# Fitting a nanobody to the helices of FlgN

How do you grip a surface that is part grease and part charge? On the flagellar protein FlgN from Pseudomonadota, the site in question is helical, with leucines, a valine and a phenylalanine lying among lysines and small polar groups. A binder has to cover the hydrocarbon while leaving the polar atoms with water or suitable partners.

Target: MTQAVQLVTSVIESCEKFTTLLLEENEALKDRRIPEVEEKLKEKRHLAAKVEKLLSTLKISFAQVKADQTATEKLPELTTVVNNYQKAARKNTVLLQAAHTATNDFINLVRSAVESKKPKVQTYGETGSMRQTENTTKLIDKDI

Starting nanobody: EVQLVESGGGLVQAGGSLRLSCVASGITEEPILEAWYRQPPGNERDWVATIFLGTPSYADSVKGRFTVSRDNAKNTLYLQMNSLEPEDTATYYCWDAQYNIWGQGTLVTVSS

Here is the predicted structure of the unmutated complex.
């Protein structure tokens, strides 16, 4: 298995795992089952970082993918998976914004948050532009 | 129904430039992966350039001479071709991976 095939496969698998987590969280948010959302926060941050890194790597390595016939044959599946991931992530952002108010939940989330930006899934072309910050306060202000 | 229509092909002298356009209609989602391909006379379809999540990639034969870009507001994919050579003569196709559809193609002929 070539590095190109491994990379495309890893993007597909990680996006599918993250999509599943996002869909479950979206249902929990609709039902106001907030403890379930908080319980999975560390896993969510891990998957978001992994997906972001893999997509960034794929963007800069895409010529290698086109040079490998097996990797190229996976591209329709890849696009479907990325699209599903982006749809789930956009809905998750909307539901989180609706759940995050100037309330105790927001304050508690801010104090416990890791210094990673929340995953921002932008439409085509904007993935992976978020900066890492060491200042949790900046992230909190963006979430209000 | 989704359709892709290429335009901008024609006859040009070696060293010249052309810009191809691919207008998509019926697409309601933002594109994930789009590409330009070309088919030289009597040969197989070859990959030229891709935009994946906004990041362009190019075949070695066109790097530095061709630029792919997209205008999301117009739902149009472009291929700017500079320093054209006779071996660039081909029918150029745009492709959208999400719908697995091709345009009808536009002929580019580069004379020596």

Numbering runs sequentially along each chain, without an antibody scheme. All structures and binding outcomes here are computed predictions, and none comes from an assay. Each mutant alters the working design, meaning the best nanobody so far.

## The flank of CDR2 and the CDR1 loop

The first mutation is p.Ser57His, in CDR2, where the serine only grazes the target's Lys59, Phe62 and Ala63. The mutant is predicted to bind far less strongly than the working design. No reliable complex emerges, perhaps because an imidazole ring crowds this margin.

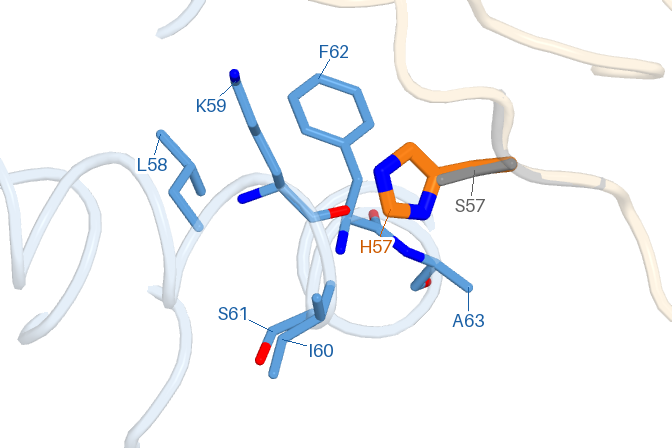
The p.Ser57His mutant laid onto the earlier pose near target Lys59, Phe62 and Ala63, with the old side chain gray, the new one orange and target residues blue. Throughout, dashed lines are the polar contacts of just the one model drawn; some don't hold up in repeat predictions, and the text doesn't count them.

In CDR1, p.Ile32Leu replaces a side chain resting against FlgN's Thr79, Val82 and Asn83. The modeling suggests that this greatly loosens binding, and the nanobody's placement becomes uncertain. Leucine matches isoleucine in size but branches farther from the backbone, so shape is the likely issue.

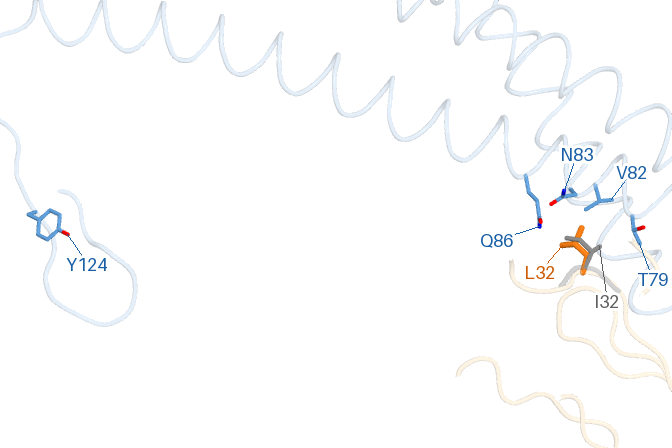
The p.Ile32Leu mutation beside target Thr79, Val82 and Asn83.

Next door, p.Pro31Ser removes a proline with no lasting target contact. The bottom line is poorer predicted binding. Serine makes no lasting contact either, so the contacts offer no explanation.

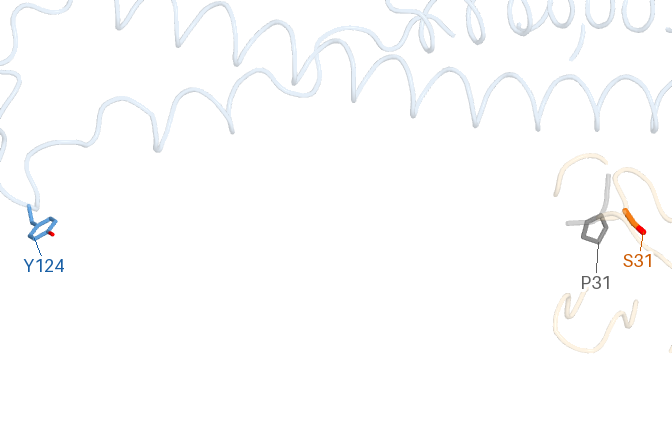
The p.Pro31Ser mutation, drawn with target Tyr124.

The same proline is replaced in p.Pro31Thr. This mutant is expected to bind about as strongly as the working design, which stays unchanged. Threonine also keeps clear of FlgN. Proline and threonine both restrict the backbone more than serine does, so loop shape may matter here.

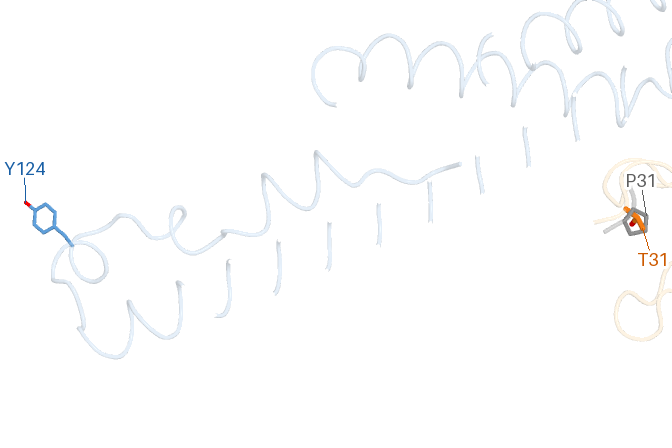
The p.Pro31Thr mutation, drawn with target Tyr124.

## The hydrophobic patch

With p.Leu53Phe, an aromatic ring replaces a CDR2 leucine that leans on the target's Lys59 and Val82. Binding loosens sharply in the model, with no dependable docking. A broad, rigid ring may not fit where leucine does.

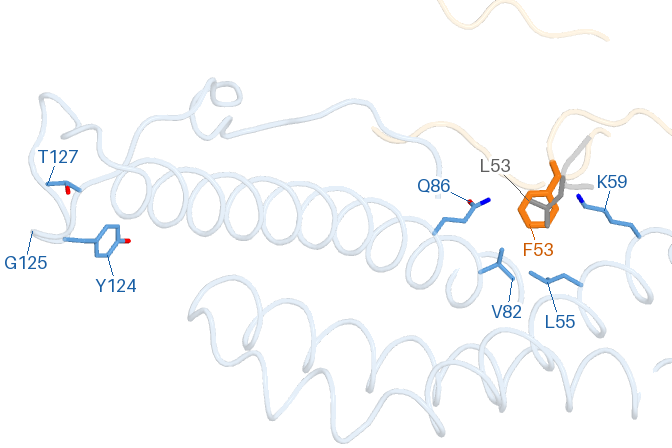
The p.Leu53Phe mutation near target Leu55, Lys59 and Val82.

Then comes p.Leu33Arg, at a CDR1 leucine nestled against FlgN's Phe62, Leu75 and Thr79. The predicted result is much poorer binding. The complex is no longer well defined, plausibly because burying a positive charge among largely nonpolar groups costs it the water it needs.

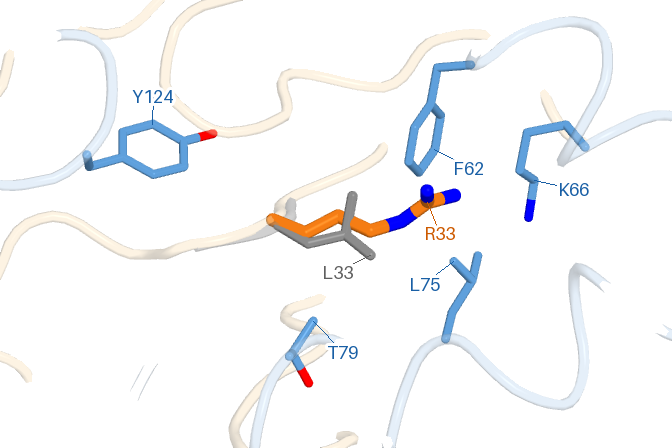
The p.Leu33Arg mutant laid onto the earlier pose near target Phe62, Lys66, Leu75 and Thr79.

Back in CDR2, p.Phe52Trp enlarges a ring that sits among the target's Leu58, Lys59, Phe62 and Leu78. The mutant is computed to bind far more weakly than the working design and finds no convincing position. Tryptophan's fused rings probably overfill the space.

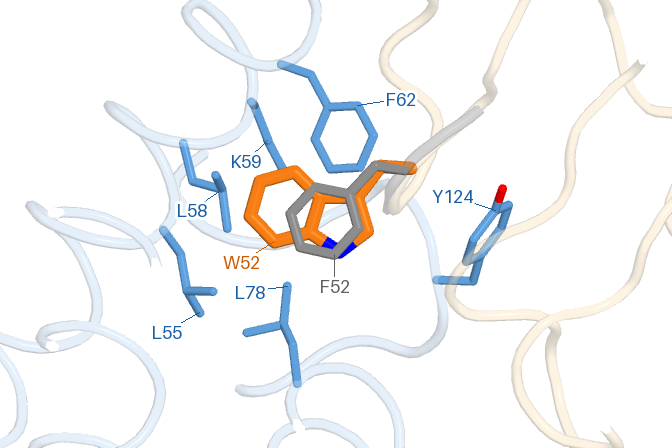
The p.Phe52Trp mutant laid onto the earlier pose among target Leu58, Lys59, Phe62 and Leu78.

## CDR3 and the CDR2 turn

In CDR3, p.Ala97Gly deletes the methyl group of a residue that just brushes FlgN's Thr79. The modeled complex suggests tighter binding, and this mutant becomes the working design. Gly97 lightly touches target Pro76 as well as Thr79, while the nanobody's Phe52 now reaches target Leu55. Less bulk or a more flexible backbone may let the whole face settle differently.

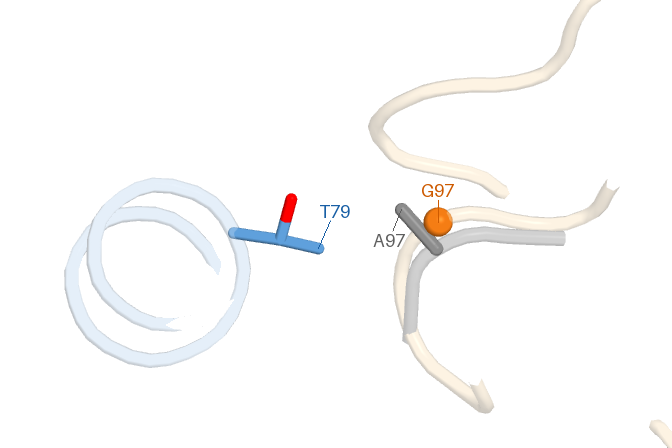
The p.Ala97Gly mutation beside target Thr79.

On that background, p.Phe52Tyr adds a hydroxyl to the ring surrounded by target Leu55, Leu58, Lys59, Phe62 and Leu78. The upshot is far poorer predicted binding, without a trustworthy complex. Like tryptophan, tyrosine brings extra bulk and a polar group, which this greasy hollow seems unable to accommodate.

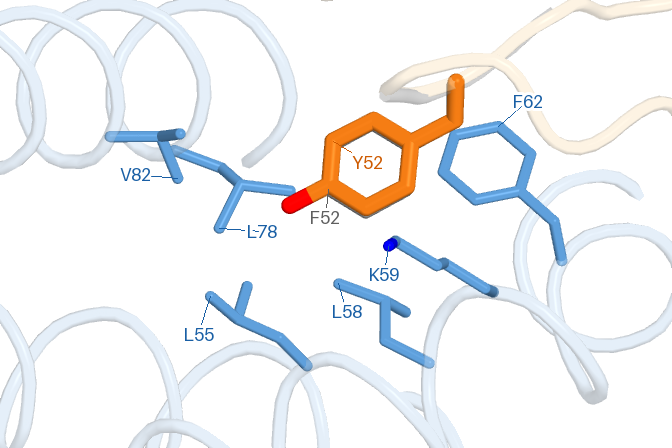
The p.Phe52Tyr mutant laid onto the earlier pose among target Leu55, Leu58, Lys59, Phe62 and Leu78.

The mutation p.Thr55Asp puts a negative charge where a CDR2 threonine lies against FlgN's Lys59. The mutant is predicted to bind much less strongly than the working design. Asp55 still touches that lysine, and the backbone of the nanobody's Leu53 gains a hydrogen bond to it, but no salt bridge appears. The contacts do not explain the drop, though partly shielding an unpaired carboxylate from water could be costly.

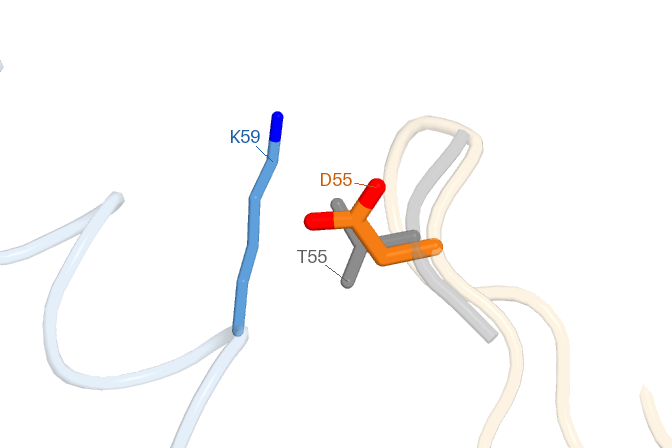
The p.Thr55Asp mutation beside target Lys59.

## Facing FlgN's Val82 and Phe62

Returning to CDR1, p.Ile32Val shortens the side chain that meets target Thr79, Val82 and Asn83. Modeling indicates that binding tightens, so the working design adopts it. Valine keeps the same partners, although the nanobody's Gln98 loses a contact with Thr79. Taken with the leucine result, this suggests that the spot prefers a compact residue branched at the beta carbon, right next to the backbone.

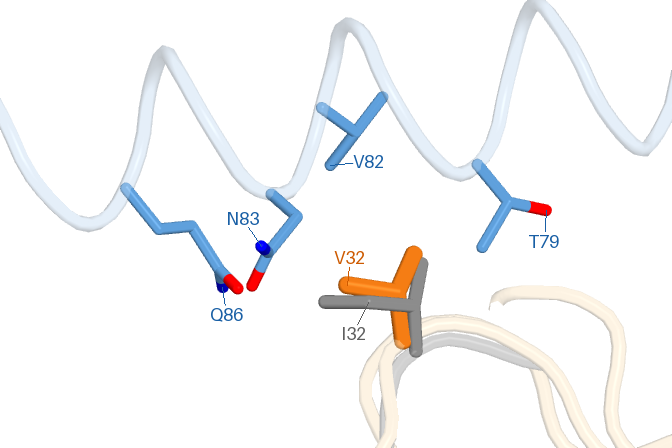
The p.Ile32Val mutation beside target Thr79, Val82 and Asn83.

In CDR2, p.Thr50Ala trims a threonine that abuts FlgN's Phe62. The verdict is improved predicted binding, and this mutation is carried forward too. Alanine retains the contact, and the nanobody's Trp47 and Ser57 now lie against the same ring. The smaller side chain probably makes room for Phe62 to nestle among them, while removing a hydroxyl from a nonpolar spot.

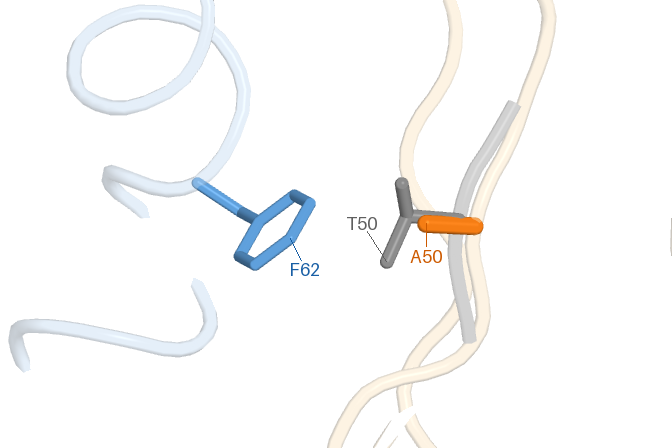
The p.Thr50Ala mutation beside target Phe62.

Now p.Ser57His comes up again, this time replacing a serine in firm contact with target Phe62. The mutant is expected to bind less strongly than the working design. Histidine keeps that contact and hydrogen-bonds to the backbone of target Lys59. However, the nanobody's Trp47, Phe52 and Thr55 lose touch with target Ala63, Leu55 and Lys59, respectively. Crowding would fit both histidine results, with the new bond here apparently failing to repay the lost packing.

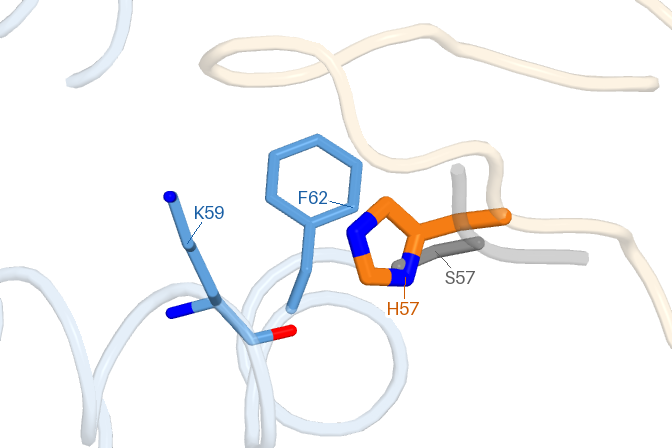
The p.Ser57His mutation beside target Lys59 and Phe62.

## The CDR2 hollow and the CDR3 rim

With p.Phe52Leu, a smaller aliphatic group replaces the ring touching FlgN's Leu55, Leu58, Lys59, Phe62 and Leu78. The model suggests essentially no change in binding, and the working design keeps phenylalanine. Leucine holds on to Leu58, Lys59 and Phe62 but falls short of Leu55 and Leu78. Aromaticity seems optional, provided the residue is nonpolar and not too large.

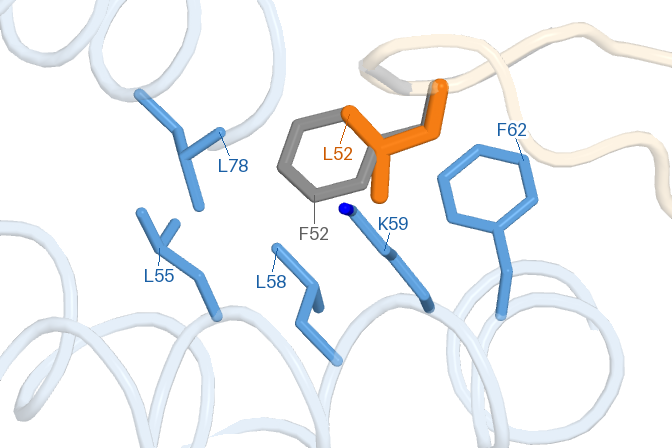
The p.Phe52Leu mutation among target Leu55, Leu58, Lys59, Phe62 and Leu78.

In CDR3, p.Asn100Ile swaps an amide resting on the target's Pro76 for a hydrocarbon. The bottom line is that predicted binding is about the same, so asparagine stays. Isoleucine also meets Pro76, while the nanobody's Phe52 slips away from target Leu55. Extra hydrophobicity appears to buy little here.

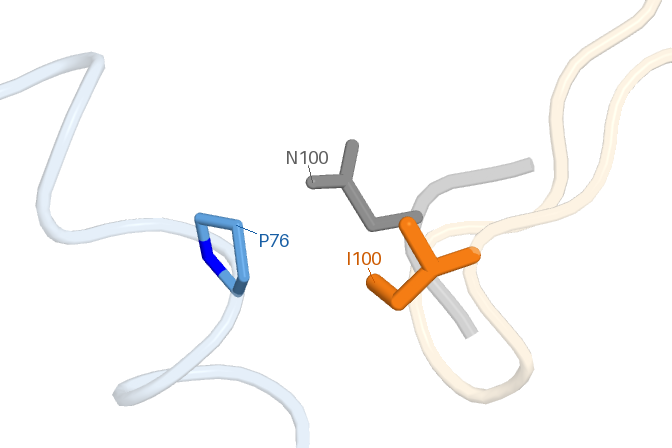
The p.Asn100Ile mutation beside target Pro76.

## The assembled interface

The best design overall combines p.Ala97Gly, p.Ile32Val and p.Thr50Ala. It is predicted to bind far better than the starting nanobody, and its interface is modeled with confidence.

Final nanobody: EVQLVESGGGLVQAGGSLRLSCVASGITEEPVLEAWYRQPPGNERDWVAAIFLGTPSYADSVKGRFTVSRDNAKNTLYLQMNSLEPEDTATYYCWDGQYNIWGQGTLVTVSS

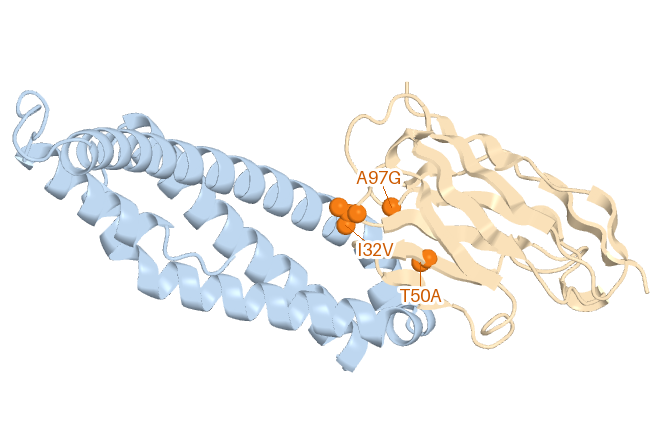
The whole final complex, with FlgN pale blue, the nanobody pale orange and side chains that differ from the start as orange spheres.

## What FlgN wants from a binder

The predictions favor a close, mostly nonpolar fit around the target's Phe62, supplied by the nanobody's Leu33, Trp47, Ala50, Phe52 and Ser57. Binder position 52 takes phenylalanine or leucine, and leucine suits positions 33 and 53. Small residues are favored alongside them: alanine at 50, serine at 57, beta-branched valine at 32 and glycine at 97.

Polar contacts complete the modeled interface, with hydrogen bonds from the nanobody's Tyr37 to target Lys66 and from its Gln98 to target Asn83, though neither binder position is varied here. The starting salt bridge between binder Glu29 and target Lys87 is absent from the final model.

On the binder, the predictions argue against larger rings at 52 and 53, histidine at 57, leucine at 32, serine at 31, arginine at 33 and aspartate at 55. Every mutation that improves predicted binding makes a side chain smaller, so at this site the models favor leaving room for the hydrophobic surfaces to meet.